Minibinder edits against a Devosia soli TfuA-like protein

The target is a TfuA-like core domain-containing protein from Devosia soli, or possibly one domain of it.

Target sequence: MKVVFVGPTLPDPPQIDDIVFRPPAKLGDIRRAVDDGATAIGLIDGVYEQAAAVWHKEILFALDQGVRVLGAASMGALRAAECAPFGMEPIGTIALAYCSGALDDDAAVALVHAPAEFGSQALTEPLVDVWATIDNLRTLAIVAESEAGRLKARAASIGFRLRTIDAIFAGHENAKQLTEAYLTHRIYAKRRDALELLSAISFAKSNTYRASSQAQGDTVLWAQGRPRQAFNV

Starting minibinder, 76 residues: MEKLKFELKNPNGDEEIEIEFPYDEDDDEDILIAIQSMGQTMQNGASAEEAKKKALEYLDKHDVSEEIKKAFKESI

Predicted structure:
């Protein structure tokens, strides 16, 4: 049995026979998947509530039990970069960017989505998708290299709860044209990396990565955060 | 305390809600969610009146102070 924790990153995940999809991961969910007999765990989405150190203990416990753990796209990318030395598999360009230090802002994968009574759609843009989209506009010569740099810096300066397409281009002399180009050439980097994880978890583990036998005999306890469901990391 | 300005429009641009609200991330997250959800609802084709009604119903279900709910209602 393979378990993948995902929510808004892949709201309509493809049906895959050996994969059980579960909601965004929260405290205790990785331990519970191990107890349920999972042989591989994919972490994409999670509920951001507390310090990462407690979350790391569940991942390290799973790895110590011989369970394969992969991470991509959202919270999974952050955890994979942090736990890669212990055998967690970072999947996709976002996770690798955290591994290399090219990304160091945990909020770069964060966004806000509407509550279920409003349809659960994204209300803001994750920085990683914005940067990928602006890079695509640069590659297509729709924006010059210096302008792409300014737009990426502006997007990064907007807090994730406020980062909308309108906010990114607010006050720009070409705001209407840039908005249209953004929507036309939009890149969903988080979705792309999530789909790559589904492919990777379906196949046997690569020999380039071995689970660490680090001392993880202690019980894993997650620190609790706020119960709000307004955003995912 | 800075005020955030939002302009919420339907796809055709014939209906618009303008909101200025003093946003505090720690205290006003439900208000920000309501504003952004109204904007998305209007983008999906709902009328401004339906979007406002839905936002007020959302705030009534959540533990938002009566002072903040009153200020929001007066802003829309």
């Amino acid at each position: 049995m393979k378990v993948v924790f995902v929510g808004p990153t892949l709201p309509d995940p493809p049906q895959i026979d050996d994969i059980v999809f579960r909601p965004p991961a929260k405290l205790g969910d990785i331990r519970r998947a191990v107890d349920d007999g999972a042989t591989a765990i994919g972490l994409i989405d999670g509920v951001y509530e507390q310090a990462a150190a407690v979350w790391h203990k569940e991942i390290l416990f799973a790895l110590d039990q011989g369970v394969r753990v992969l991470g991509a796209a959202s919270m999974g990318a952050l955890r994979a970069a942090e736990c890669a030395p212990f055998g967690m598999e970072p999947i996709g360009t976002i996770a690798l960017a955290y591994c290399s230090g090219a990304l160091d802002d945990d909020a770069a994968v964060a966004l806000v989505h509407a509550p279920a009574e409003f349809g659960s759609q994204a209300l803001t843009e994750p920085l990683v998708d914005v940067w990928a989209t602006i890079d695509n506009l640069r590659t297509l010569a729709i924006v010059a290299e210096s302008e792409a740099g300014r737009l990426k810096a502006r997007a990064a300066s907007i807090g994730f709860r406020l980062r909308t397409i309108d906010a990114i281009f607010a006050g720009h002399e070409n705001a209407k044209q840039l908005t249209e180009a953004y929507l036309t050439h939009r890149i969903y980097a988080k979705r792309r990396d999530a789909l790559e994880l589904l492919s990777a978890i379906s196949f046997a583990k690569s020999n380039t990565y071995r689970a660490s036998s680090q001392a993880q005999g202690d019980t894993v306890l997650w620190a609790q955060g706020r119960p709000r469901q307004a955003f995912n990391v | 305390m800075e005020k955030l300005k939002f302009e919420l429009k339907n796809p055709n641009g014939d209906e618009e809600i303008e909101i200025e609200f003093p946003y505090d991330e720690d205290d006003d997250e439900d208000i920000l969610i309501a504003i952004q959800s109204m904007g998305q609802t209007m983008q999906n084709g709902a009328s401004a009146e339906e979007a406002k009604k839905k936002a007020l119903e959302y705030l009534d279900k959540h533990d938002v102070s009566e002072e903040i709910k009153k200020a929001f209602k007066e802003s829309i």

The site is mostly loop. It takes in target Val112 to Pro115, Gln121 to Thr124, Arg161, Leu162 and Thr164, along with the helical Glu117 and Phe118. All structures and binding effects here are computed rather than measured, and they may be mistaken. The starting design, which has no reliable placement on the target, is the first lead.

The first mutant has isoleucine in place of both Lys3 and Phe21, on the binder's two strands. Its predicted affinity, set against the current lead, comes out behind. Neither design docks convincingly, so no contact explains the drop.

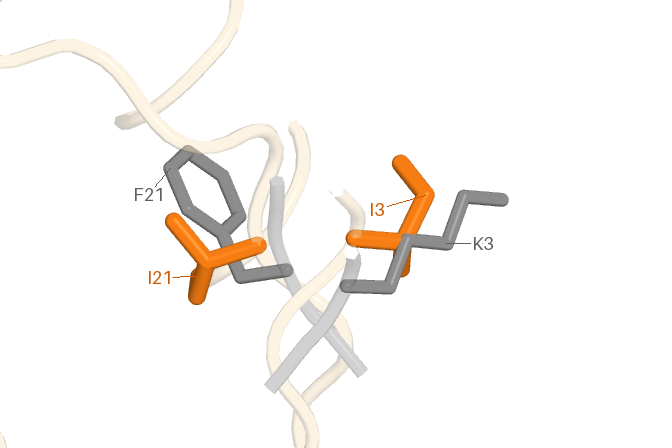
Isoleucine in place of Lys3 and Phe21, with old side chains gray, new ones orange and target residues blue, though none is near enough to draw here. Throughout, dashed lines are the polar contacts of just the one model drawn; only those that persist from model to model count as bonds in the text.

The next mutant has alanine in place of loop residue Glu25 and, in helix 1, lysine in place of Glu29 and threonine in place of Asp30. Predicted affinity turns out lower. Three negative charges go, but there is still no dependable pose to interpret.

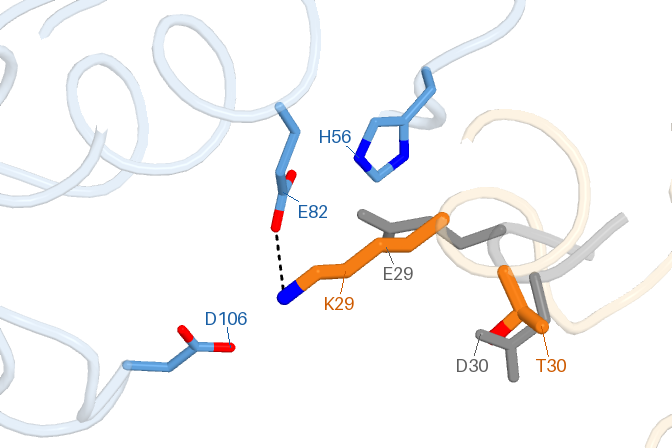
Lysine in place of Glu29 and threonine in place of Asp30, with target His56, Glu82 and Asp106.

Serine in place of Glu29 and alanine in place of Thr41, both in helix 1, come with lysine in place of Glu57 in helix 2. The prediction places this mutant above the current lead, and all three edits are kept. A definite pose appears, with binder Ala41 against target Phe118, Lys57 against target Glu117, and Ser29 just grazing target Arg161. Alanine plausibly suits the aromatic ring, and lysine may relieve repulsion from Glu117, but no edit is tested alone.

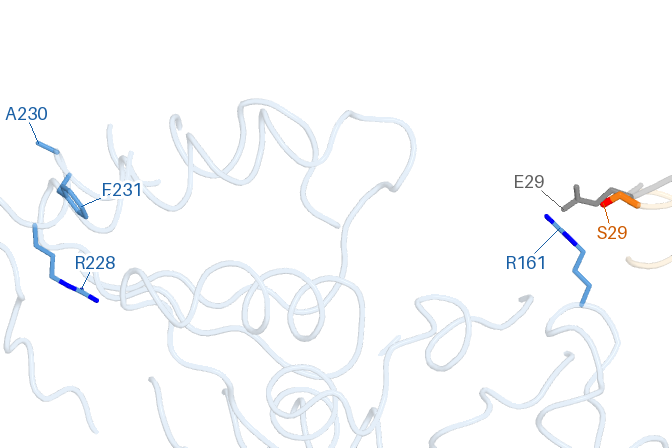
Serine in place of Glu29, with target Arg161, Arg228, Ala230 and Phe231.

Next come tyrosine in place of Gln36 in helix 1, and glycine in place of Ala55 and leucine in place of Lys57 in helix 2. Modelled affinity comes out far behind the current lead. In the lead, Gln36 rests on target Leu123 and hydrogen-bonds to the backbone of target Arg161, while Ala55 and Lys57 meet target Phe118 and Glu117. The mutant has no reliable pose. Tyrosine's bulk, glycine's tendency to loosen helices and the lost charge could each contribute.

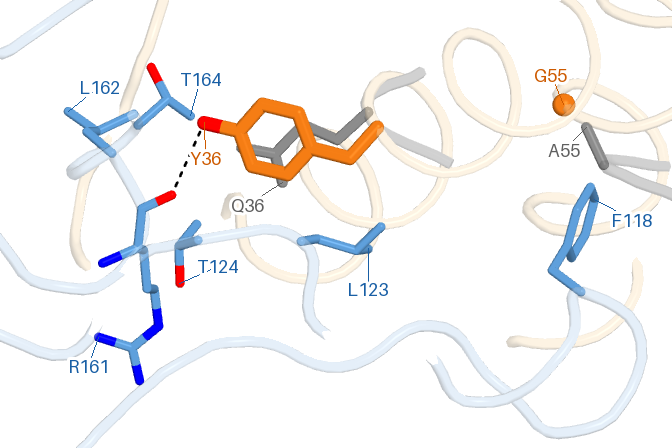
Tyrosine in place of Gln36 and glycine in place of Ala55, with target Phe118, Leu123 and Arg161.

With phenylalanine in place of Ser37, in helix 1, predicted affinity turns out much lower. The serine sits against target Phe118, and the mutant no longer docks with any certainty. Two aromatic rings can stack well, but this spot probably lacks room for the second.

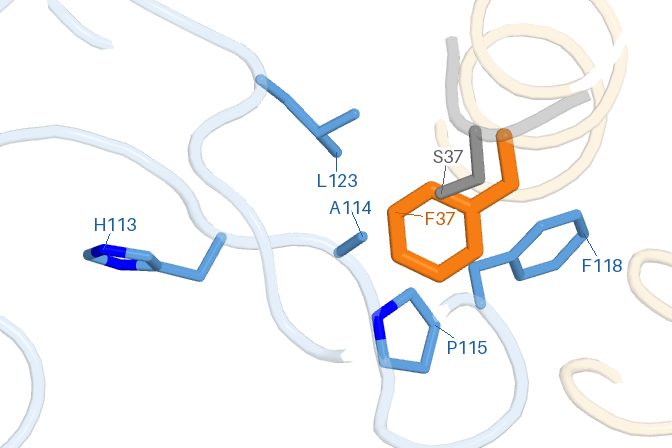
Phenylalanine in place of Ser37, overlaid on the earlier pose beside target Pro115, Phe118 and Leu123.

Another mutant pairs methionine in place of Ser37 with arginine in place of Lys57. The calculation puts it far below the current lead. The pose that held these positions against target Phe118 and Glu117 becomes uncertain. Arginine preserves the charge, so crowding at position 37 is plausible, as with phenylalanine, though the two edits are not separated.

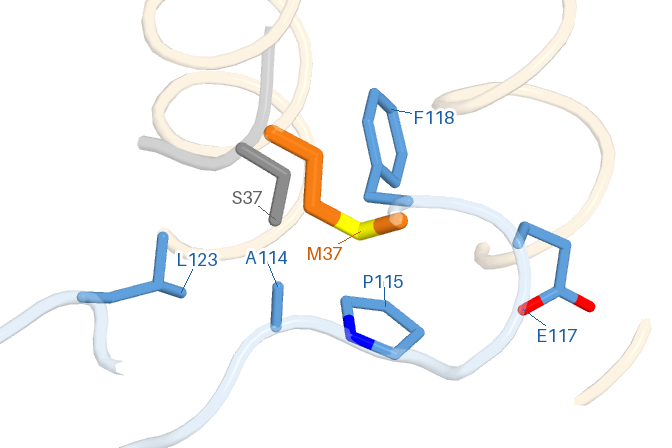
Methionine in place of Ser37, overlaid on the earlier pose beside target Pro115, Glu117 and Phe118.

The mutant with glutamine in place of Ala71, in helix 3, comes out ahead in predicted affinity and becomes the current lead. Neither side chain makes lasting contact with the target. Elsewhere, binder Leu32 settles on target Arg161, while binder Lys54 leaves target Glu117. The effect is presumably indirect, and these contacts do not clearly explain it.

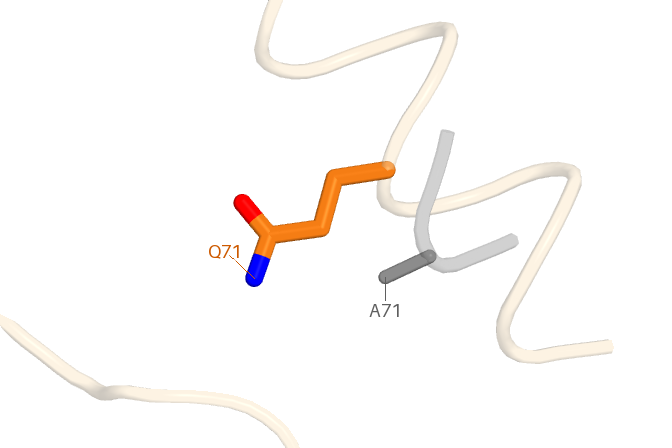
Glutamine in place of Ala71, with no target residue near enough to draw.

With leucine in place of Ile33, in helix 1, computed affinity turns out much lower. Ile33 nestles against target Val112 and Pro115, whereas leucine yields no trustworthy pose. The two are equal in size and both hydrophobic, which suggests that this patch is sensitive to where the side chain branches.

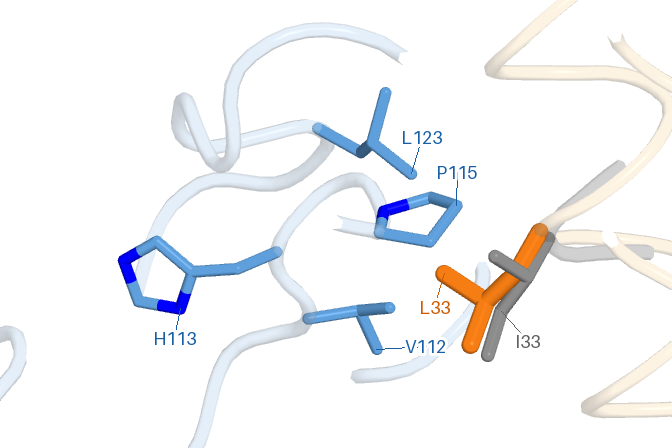
Leucine in place of Ile33, overlaid on the earlier pose beside target Val112, His113, Pro115 and Leu123.

Aspartate in place of Ser29 comes with methionine in place of Gln36, both in helix 1. The prediction places this mutant far below the current lead. Where serine only brushes target Arg161, aspartate lies against it and forms a salt bridge. Methionine stays on target Leu123, but it lacks glutamine's amide and loses the hydrogen bond to the Arg161 backbone. In this design, that loss may outweigh the new charge pair.

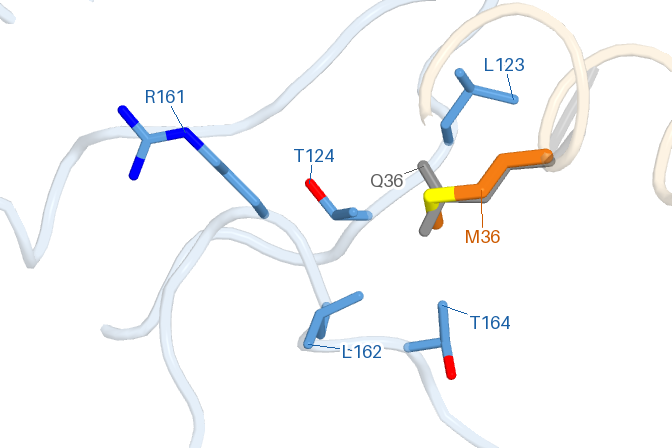
Methionine in place of Gln36, with target Leu123, Thr124, Arg161 and Leu162.

The next mutant has isoleucine in place of Phe21 on strand 2 and arginine in place of loop residue Lys61. Its modelled affinity comes out ahead, and both edits carry forward. Position 21 has no persistent target contact either way, and arginine keeps lysine's salt bridge to target Glu117. Binder Tyr23 now meets target Leu162 and binder Lys54 returns to Glu117, while binder Leu32 leaves target Arg161. A small repacking may be responsible, but neither edit can be credited alone.

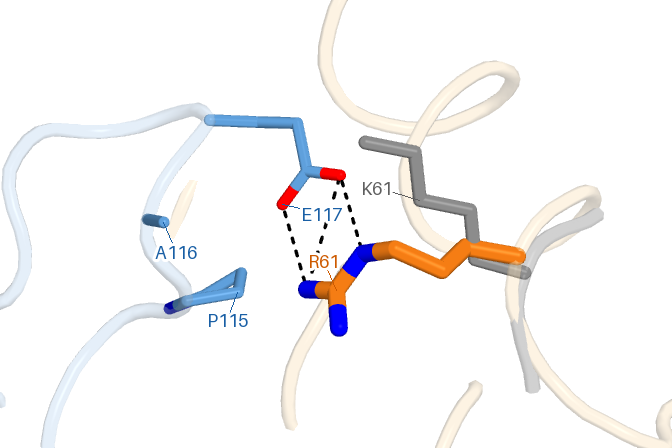
Arginine in place of Lys61, with target Pro115, Ala116 and Glu117.

With histidine in place of Gln40 in helix 1 and tryptophan in place of Tyr58 in helix 2, predicted affinity turns out much lower. Gln40 lies across target Gln121 and Leu123 and hydrogen-bonds to Gln121 and the backbone of target Ala122. Histidine keeps only the Gln121 contacts. Tyr58 touches target Pro115 and Glu117, but tryptophan touches only Pro115. Binder Met38 and Ala55 also come off target Phe118, and binder Lys54 off Glu117, although binder Leu32 regains target Arg161. The bulkier rings may be pushing the helices out of position.

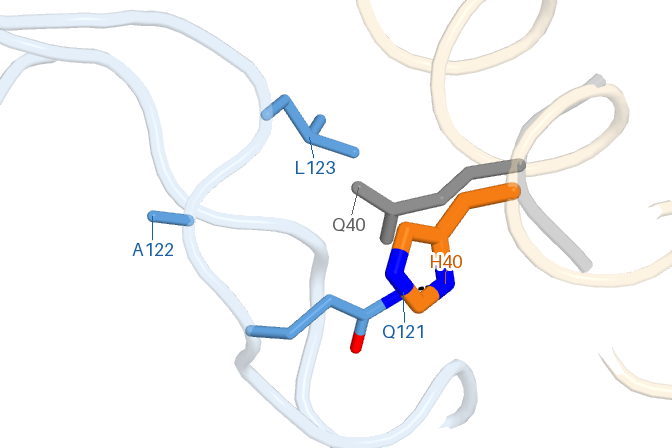
Histidine in place of Gln40, with target Gln121, Ala122 and Leu123.

Methionine in place of Gln36 is now the only edit. The calculation places it far below the current lead. Glutamine contacts target Leu123 and the backbone of target Arg161, while the mutant has no dependable pose. This suggests that the current lead relies on the amide's hydrogen bond to seat helix 1.

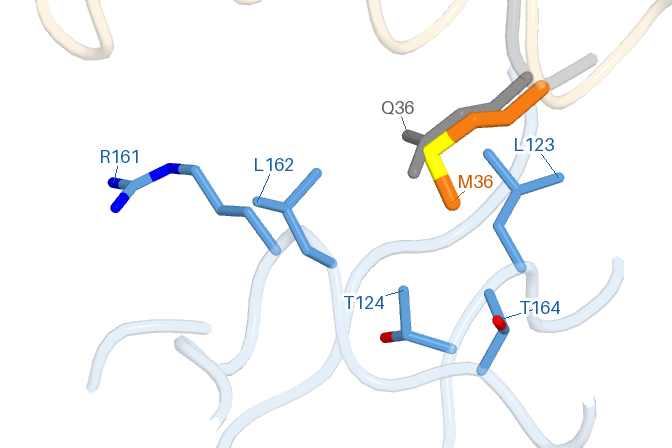
Methionine in place of Gln36, with target Leu123, Arg161, Leu162 and Thr164.

The mutant with leucine in place of Gln40 comes out about even in predicted affinity, and the edit is not kept. Leucine still lies on target Gln121 and Leu123 but makes none of glutamine's hydrogen bonds. Hydrophobic contact may make up for them. Together with the histidine mutant, this hints that reaching Leu123 matters more than being polar.

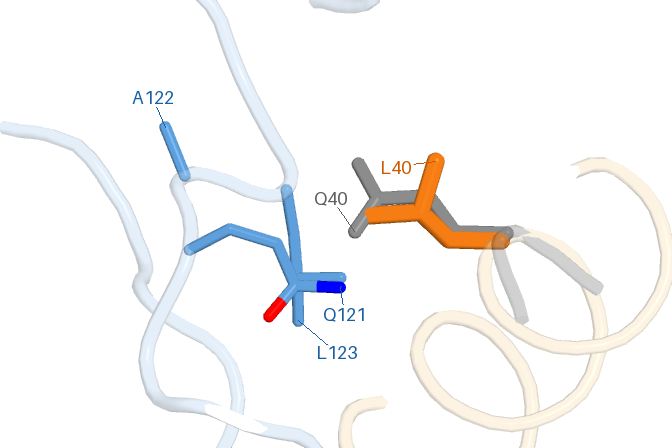
Leucine in place of Gln40, with target Gln121, Ala122 and Leu123.

With aspartate in place of Ser29 and isoleucine in place of loop residue Ala46, computed affinity turns out higher, and both edits are kept. In the outgoing lead, Ser29 has no lasting target contact, whereas aspartate rests on target Arg161 and forms a salt bridge with it. Position 46 has no regular partner on the target before or after. Binder Lys54 gains a hydrogen bond to the backbone of target Glu117, and binder Tyr23 leaves target Leu162. The charge pair is a plausible source of the gain, though it is not isolated.

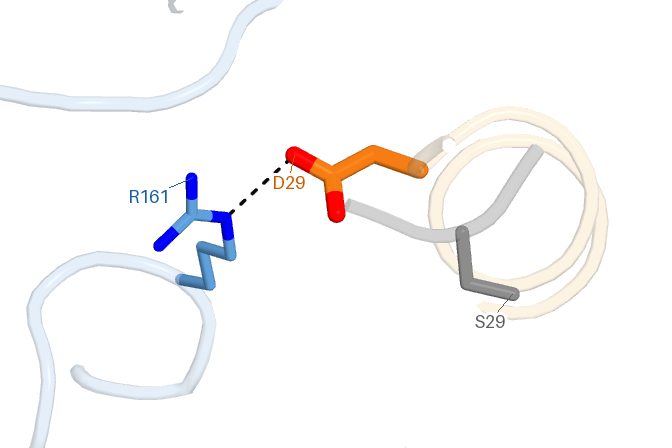
Aspartate in place of Ser29, with target Arg161.

Methionine in place of Gln36 comes with glutamate in place of loop residue His62. The prediction places this mutant above the current lead, and both edits are kept. Methionine holds target Leu123 and gives up the hydrogen bond to the backbone of target Arg161. Position 62 makes no persistent target contact in either form. Binder Lys54 stops packing against target Glu117, and binder Arg61 loses its salt bridge to it. These losses do not explain the gain. Methionine fares badly both alone and with Asp29 in earlier leads, so its effect seems to depend on the rest of the sequence, possibly Glu62.

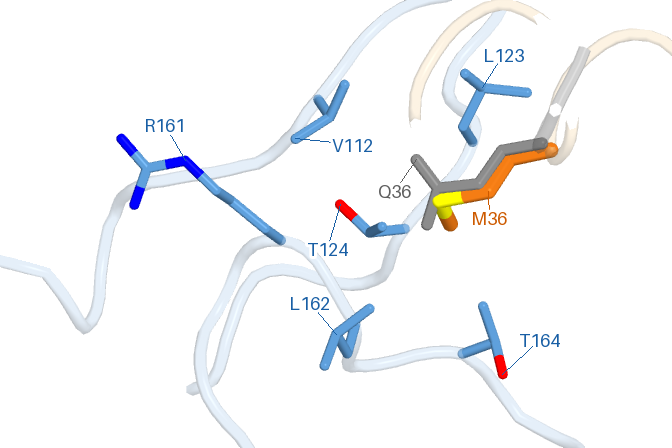
Methionine in place of Gln36, with target Val112, Leu123, Arg161 and Leu162.

This mutant is the best design overall, predicted to bind far better than the start and with a confidently modelled interface. It differs from the start by Ile21, Asp29, Met36, Ala41, Ile46, Lys57, Arg61, Glu62 and Gln71.

Final sequence: MEKLKFELKNPNGDEEIEIEIPYDEDDDDDILIAIMSMGQAMQNGISAEEAKKKALKYLDREDVSEEIKKQFKESI

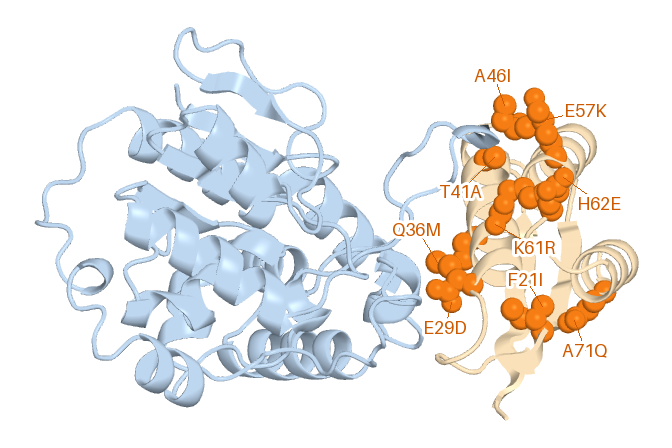
The whole final complex, with the target pale blue, the binder pale orange and side chains that differ from the start as orange spheres.

The predictions favor a binder whose helices 1 and 2 close around target Phe118, using small side chains at binder positions 37, 41 and 55 alongside Met38 and Lys54. They favor isoleucine at 33 against target Val112 and Pro115, and tyrosine at 58 across Pro115 and Glu117. Complementary charges flank this patch, with binder Lys54 and Lys57 by target Glu117 and binder Asp29 paired with target Arg161. Binder Leu4, Tyr23 and Leu32 cover target Leu162. Positions 36 and 40 both need to reach target Leu123. Glutamine or leucine serves at 40, and glutamine is the safer choice at 36, where methionine is favored only in the final sequence.

The predictions disfavor bulk at 37 and even the modest switch to leucine at 33. On weaker evidence, from combined edits, they also argue against tyrosine at 36, histidine at 40, glycine at 55, leucine at 57 and tryptophan at 58.